Engineer: The target is a putative cytoplasmic protein from Salmonella enterica, possibly one domain of it: MHAFKLNQPVPELQPVGSVSLLGALPTEGDPQVAVAMIYGKPEDVFTCGLFSSTRGGFTMIYPFTEHATVLEGEVELTVAGQEPIRFSPGDSWFC

The starting nanobody, numbered sequentially along its chain, is: QVQLQESGGGLVQAGGSLRLSCAASGNILKNNSNGWYRQAPGKEREFVAAITFDGRRLYADSVKGRFTISRDNAKNTVYLQMNSLKPEDTAVYYCASLMRGYWGQGTQVTVSS

Analyst: All the structures and binding outcomes we discuss are computed predictions, not measurements.

Engineer: What happens with Ser33→Trp in the binder's CDR1 and Met99→Leu in CDR3?

Analyst: Predicted binding is far weaker, so the starting design remains the incumbent. Ser33 hydrogen-bonds to the backbone of the target's Leu21 and Leu22, while Met99 rests against its Leu22, Met60 and Pro63. The variant has no reliable pose. Tryptophan may be too bulky to sit so near the target's backbone, but the two substitutions cannot be separated.

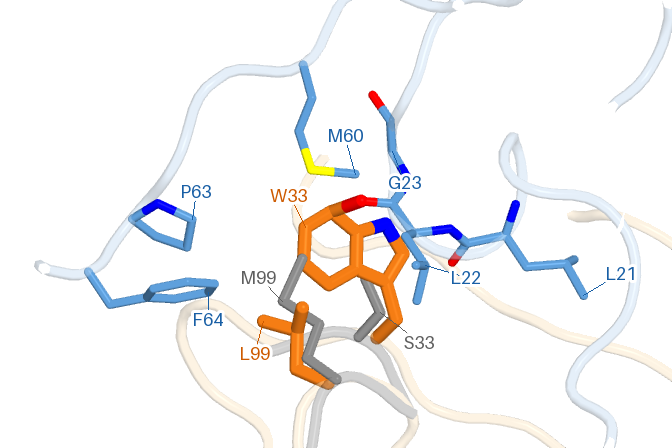
Ser33→Trp and Met99→Leu near target Leu21, Leu22, Met60 and Pro63, with old side chains in gray, new ones in orange and target residues in blue. The close-ups each come from a single predicted structure, whose polar contacts are dashed; a bond that most other predictions lack is treated as absent in the text.

Engineer: How about Asp54→Gln in CDR2 with Arg100→Lys in CDR3?

Analyst: This design is predicted to bind more tightly and becomes the incumbent. Asp54 has no consistent contact, whereas the longer, neutral glutamine reaches the target's Gly23 and hydrogen-bonds to its backbone. Lys100 keeps arginine's contact with target Met37, adds Pro42 and hydrogen-bonds to Thr47. The binder's Met99 also gains target Phe64, although Tyr102 loses its backbone hydrogen bonds to target Gly40 and Lys41. Either substitution, or both, could supply the gain.

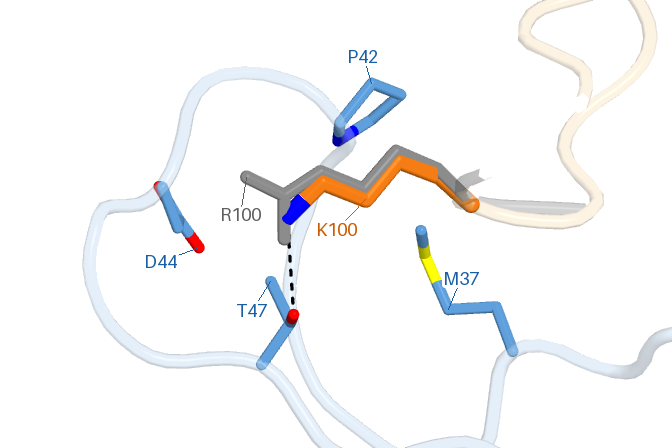
Arg100→Lys beside target Met37, Pro42, Asp44 and Thr47.

Engineer: With those two in place, what does Ile28→Val in CDR1 do?

Analyst: Predicted binding is essentially unchanged, and the incumbent keeps isoleucine. Both side chains lie against the target's Pro42 and Glu43, so the extra carbon seems dispensable. The binder's Trp103 picks up target Val35 without evident benefit.

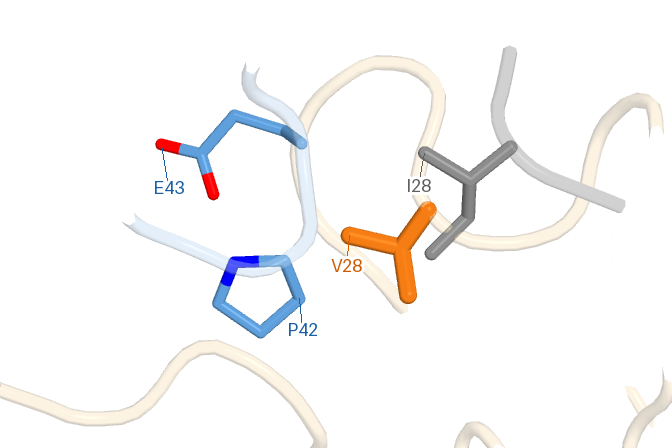
Ile28→Val beside target Pro42 and Glu43.

Engineer: And Asn31→Ile in CDR1 together with Phe53→Leu in CDR2?

Analyst: The pair is predicted to diminish binding sharply and is dropped. Asn31 touches the target's Pro63, and Phe53 spreads across its Leu22, Gly23, Met60 and Pro63. No dependable pose emerges for the variant. Leucine may cover that largely nonpolar patch less well than a flat ring, though replacing the polar asparagine could also be responsible.

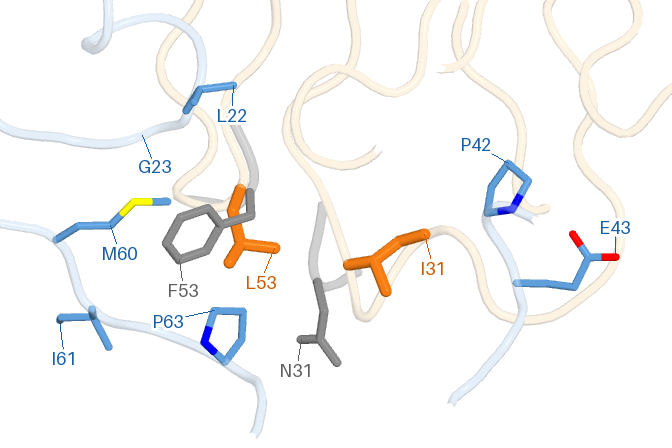
Asn31→Ile and Phe53→Leu near target Leu22, Gly23, Met60 and Pro63.

Engineer: What about Phe53→Gly with Leu98→Ile in CDR3?

Analyst: The variant is predicted to bind much more weakly, so the incumbent stands. Glycine removes the whole ring from that patch. Isoleucine branches closer to the backbone than Leu98, which could spoil the fit against the target's Val16 and Leu21. With two substitutions and no trustworthy pose, both explanations are tentative.

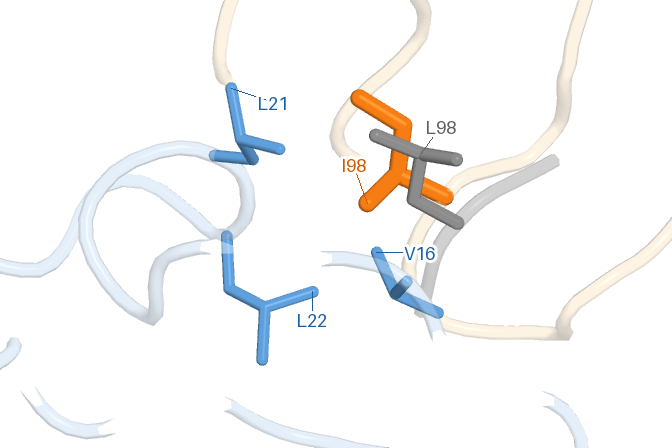
Leu98→Ile beside target Val16, Leu21 and Leu22.

Engineer: The next step pairs Met99→Ile with Gly101→Pro, both in CDR3. How does it fare?

Analyst: It is predicted to boost binding, and both substitutions join the incumbent. Gly101 only grazes the target's Val35 and Met37, while proline sits against the strand at Val35, Ala36 and Met37. Its ring adds nonpolar surface and may stiffen the loop. Ile99 retains target Leu22 and Phe64 but gives up Met60 and Pro63.

Elsewhere, the binder's Val2 and the backbone of Asn27 reach target Glu43, and Leu58 meets target Ser20. Binder Gln3, Ser33 and Leu98 each lose a contact. Proline's packing is a plausible cause of the gain, but it is never tried alone.

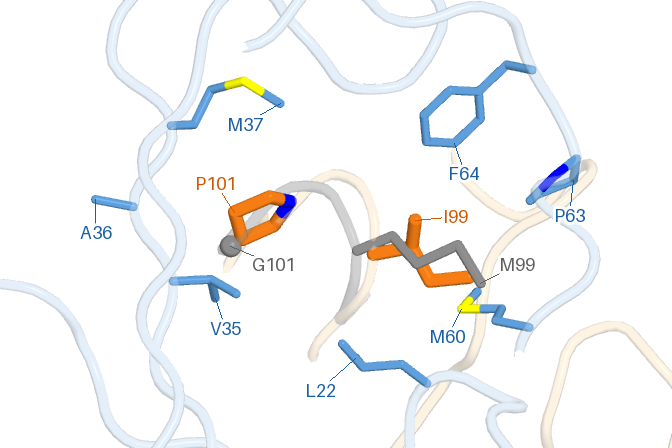
Met99→Ile and Gly101→Pro near target Leu22, Val35, Ala36, Met37 and Phe64.

Engineer: What comes of Leu58→Trp in CDR2 plus Ile99→Asn?

Analyst: Predicted binding is much weaker, and neither is kept. Leu58 lies against the target's Ser20 and Leu21, and Ile99 against its Leu22 and Phe64. The variant's placement is uncertain. Tryptophan might crowd the first site, and asparagine would put a polar amide among hydrophobic side chains at the second.

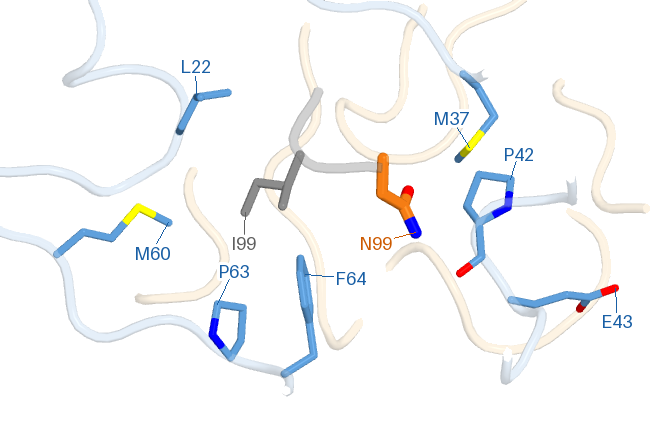
Ile99→Asn, laid onto the earlier design's pose, near target Leu22, Met60, Pro63 and Phe64.

Engineer: And if Ser33→Ile comes with Phe53→Ile?

Analyst: That design is predicted to bind far more weakly, leaving the incumbent in place. In the incumbent, Ser33 hydrogen-bonds to the backbone of target Leu21, and Phe53 covers target Met60 and Pro63. Isoleucine offers neither a hydroxyl nor a ring, and no convincing pose forms. Both positions also feature in earlier large losses, always with a second substitution, so blame remains unassigned.

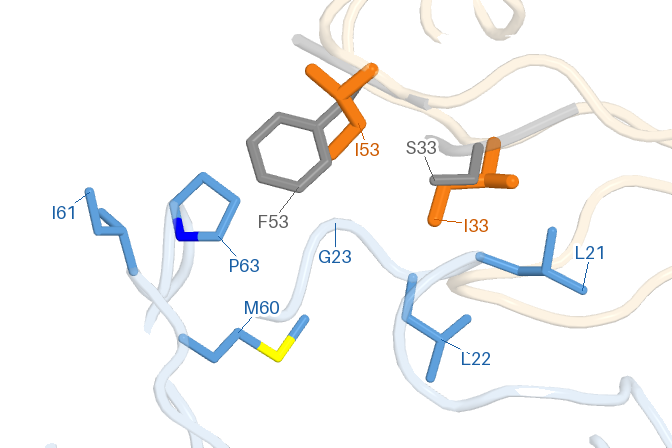
Ser33→Ile and Phe53→Ile near target Leu21, Leu22, Met60 and Pro63.

Engineer: What do Asn27→Tyr in CDR1 and Lys100→Arg give?

Analyst: Predicted binding is weaker, so the incumbent holds. Tyr27 leans on the target's Pro42 and Glu43, but the hydrogen bond from the binder's backbone to Glu43 disappears, and neighbouring Ile28 loses target Pro42. Arg100 hydrogen-bonds to the backbone of target Pro42 and Asp44 while giving up lysine's contacts with Thr47 and Phe64. The new contacts apparently fail to make up for the old.

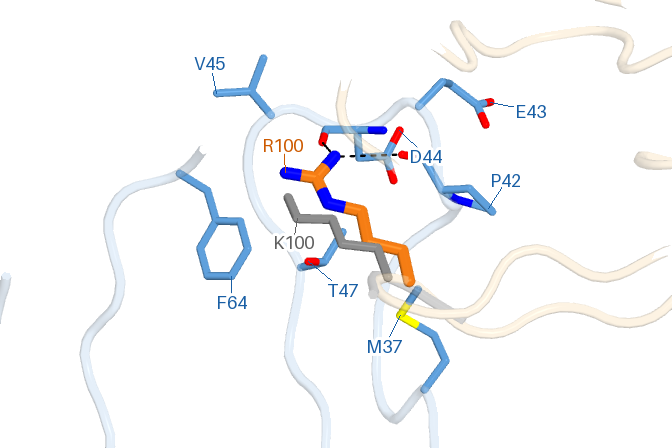
Lys100→Arg near target Met37, Pro42, Asp44, Thr47 and Phe64.

Engineer: How does Leu98→Phe do on its own?

Analyst: It is predicted to diminish binding, and leucine stays. The incumbent's Leu98 touches the target's Val16, and the ring reaches both Val16 and Leu21. Binder Ser33 regains its hydrogen bond to the backbone of target Leu22, while Asn27 loses its bond to target Glu43. These contacts don't clearly explain the result; the ring may simply fit less comfortably.

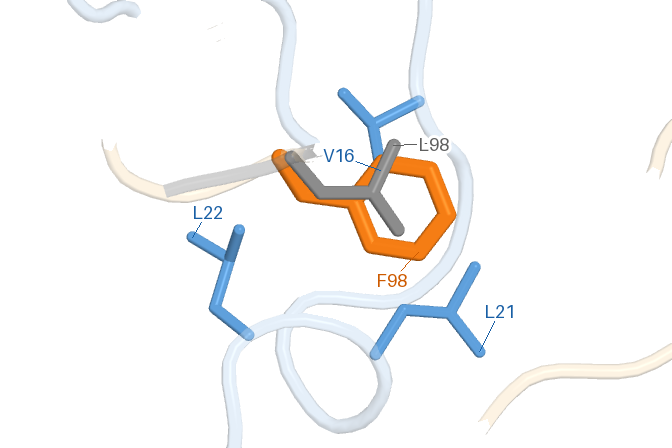
Leu98→Phe beside target Val16, Leu21 and Leu22.

Engineer: What about Ser97→Tyr, also in CDR3?

Analyst: This variant is predicted to bind more weakly and is set aside. Serine only brushes the target's Pro42, whereas tyrosine rests against it. The added contact doesn't account for the loss, though a large ring at the base of CDR3 might disturb the loop.

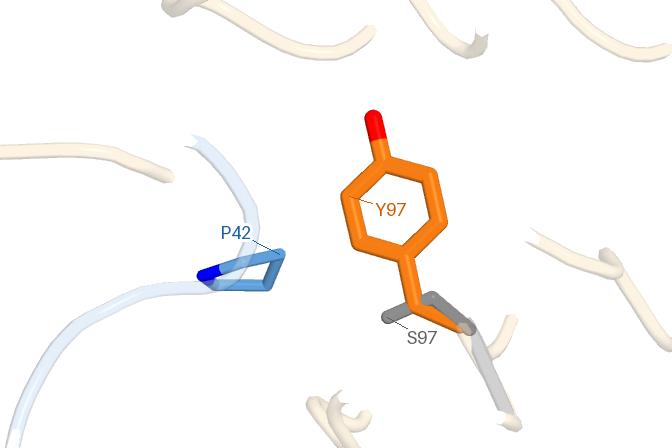
Ser97→Tyr beside target Pro42.

Engineer: And Asn27→His with Asn32→Trp, both in CDR1?

Analyst: Together they are predicted to diminish binding greatly, so the incumbent is unchanged. Asn27 binds the target's Glu43 through its own backbone, and Asn32 hardly reaches target Pro42. The variant has no settled pose. Since neither original side chain does much against the target, the rings may be upsetting the loop's shape or crowding the interface.

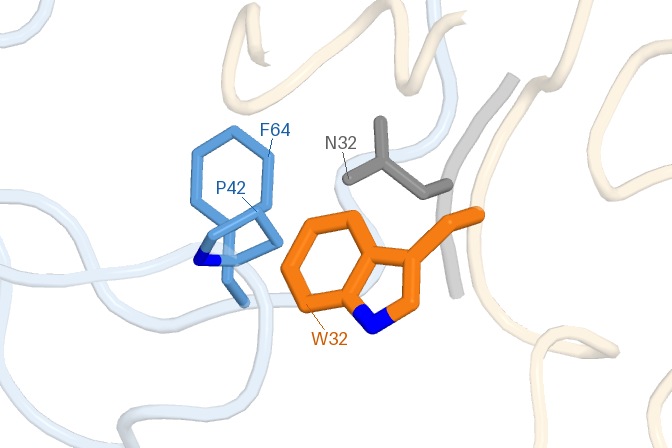
Asn32→Trp near target Pro42 and Phe64.

Engineer: What happens when Leu58→Asn accompanies Leu98→Phe?

Analyst: Predicted binding is weaker than the incumbent's, and the pair is dropped. Asn58 keeps the target's Leu21 but loses Ser20. Phe98 now touches target Val16, Leu21 and Leu22, and binder Ser33 again recovers its second hydrogen bond, while Val2 and Asn27 let go of target Glu43. Phenylalanine is already unfavorable alone, so this says little about asparagine except that it doesn't rescue the design.

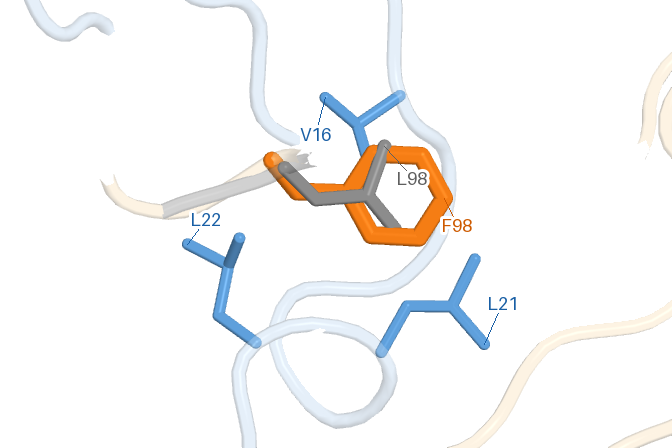
Leu98→Phe near target Val16, Leu21 and Leu22.

Engineer: And Leu98→Trp by itself?

Analyst: It is predicted to bind far more weakly, so leucine remains. Where Leu98 sits against the target's Val16, tryptophan yields no reliable pose. Leucine, phenylalanine and tryptophan fare progressively worse as they grow, which suggests limited room at this position.

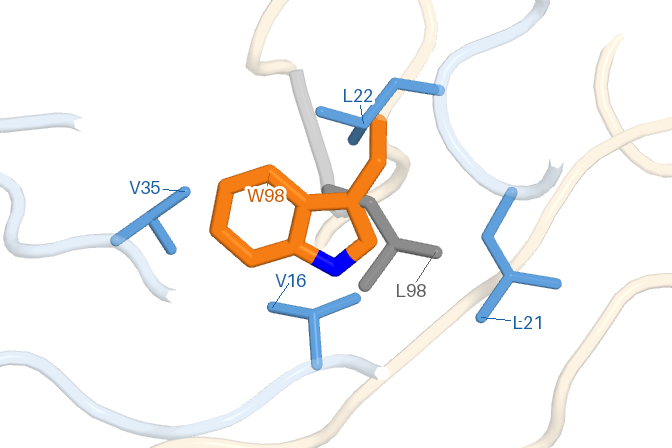
Leu98→Trp near target Val16, Leu21, Leu22 and Val35.

Engineer: How do Gln54→Asn and Lys100→Arg fare together?

Analyst: They are predicted to diminish binding, and the incumbent stays. Asparagine is one carbon shorter than glutamine, loses the hydrogen bond to the backbone of target Gly23 and scarcely reaches that residue. Arg100 hydrogen-bonds to the backbone of target Pro42 but again lacks Thr47 and Phe64. Binder Phe53 regains target Leu22. The pattern fits a need for reach at 54 and a slimmer tip at 100, without isolating either.

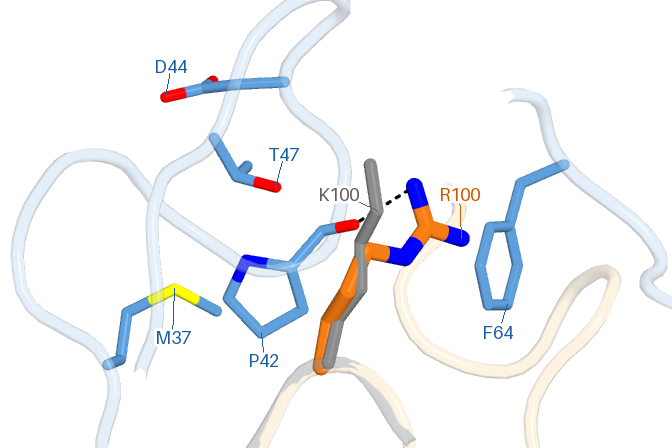
Lys100→Arg beside target Met37, Pro42, Thr47 and Phe64.

Engineer: What about Leu98→Gln with Tyr102→Arg in CDR3?

Analyst: Predicted binding is far weaker, and both are discarded. Leu98 meets the target's Val16 and Tyr102 its Pro42, and the variant cannot be placed with any certainty. Both substitutions put flexible, polar side chains against nonpolar surface, so either could be costly.

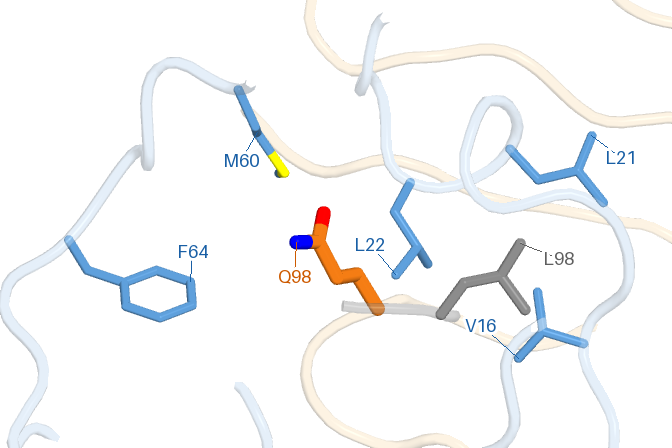
Leu98→Gln, laid onto the earlier design's pose, near target Val16, Leu21 and Leu22.

Engineer: What does Asn32→Asp in CDR1 do?

Analyst: It is predicted to boost binding and enters the incumbent. Asn32 only skims the target's Pro42, and aspartate makes no lasting target contact. Binder Gln3 gains target Lys41 and Leu98 recovers target Leu21, while Val2 and Asn27 release target Glu43. The benefit belongs to this substitution but appears indirect: a negative charge with almost no change in size might alter how the loop sits.

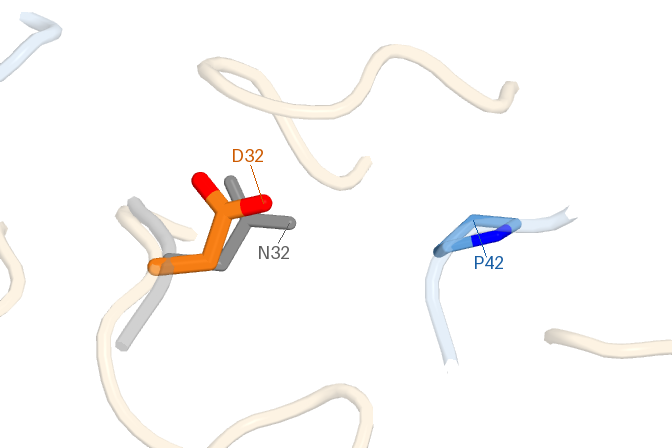
Asn32→Asp near target Pro42.

Engineer: Which design is best overall?

Analyst: The one carrying Asn32→Asp, Asp54→Gln, Met99→Ile, Arg100→Lys and Gly101→Pro. It is predicted to bind far more tightly than the start, with a confidently modelled interface.

Its sequence is: QVQLQESGGGLVQAGGSLRLSCAASGNILKNDSNGWYRQAPGKEREFVAAITFQGRRLYADSVKGRFTISRDNAKNTVYLQMNSLKPEDTAVYYCASLIKPYWGQGTQVTVSS

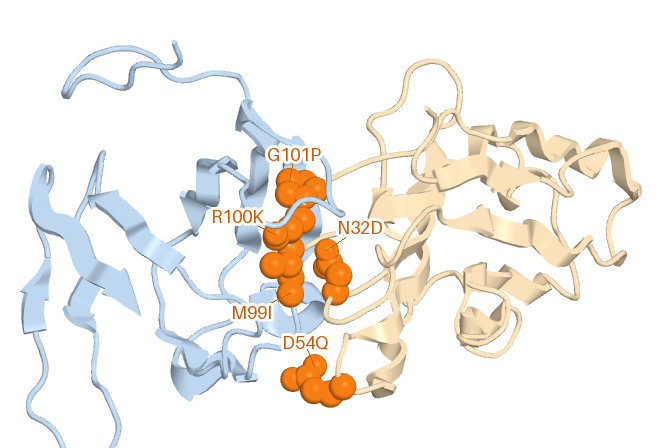
The whole final complex, with the target in pale blue, the binder in pale orange and side chains that differ from the start as orange spheres.

Engineer: So what does this target want from a binder?

Analyst: The predictions favor compact, nonpolar CDR3 side chains: Leu98 against the target's Val16 and Leu21, Ile99 against its Leu22, Pro63 and Phe64, and Pro101 along its Val35 to Met37 strand. Lys100 lies against target Met37, Pro42 and Thr47, and in the final design hydrogen-bonds to the backbone of Asp44. Aromatic rings appear well placed at binder Phe53, over target Met60 and Pro63, and at Tyr102, on target Pro42.

They also favor polar groups that reach the target's backbone, with binder Ser33 bonding to Leu21 and Gln54 to Gly23. Framework Tyr37, never varied, does the same at target Val16. Aspartate is preferred at binder position 32 despite its lack of steady contact, and position 28 tolerates isoleucine or valine.

The clearest things to avoid are aromatic rings at binder positions 97 and 98, where single substitutions weaken predicted binding even when they add contacts. Replacing Ser33 or Phe53, restoring arginine at 100, or making 98 or 99 polar also looks unfavorable, though that evidence comes only from paired substitutions.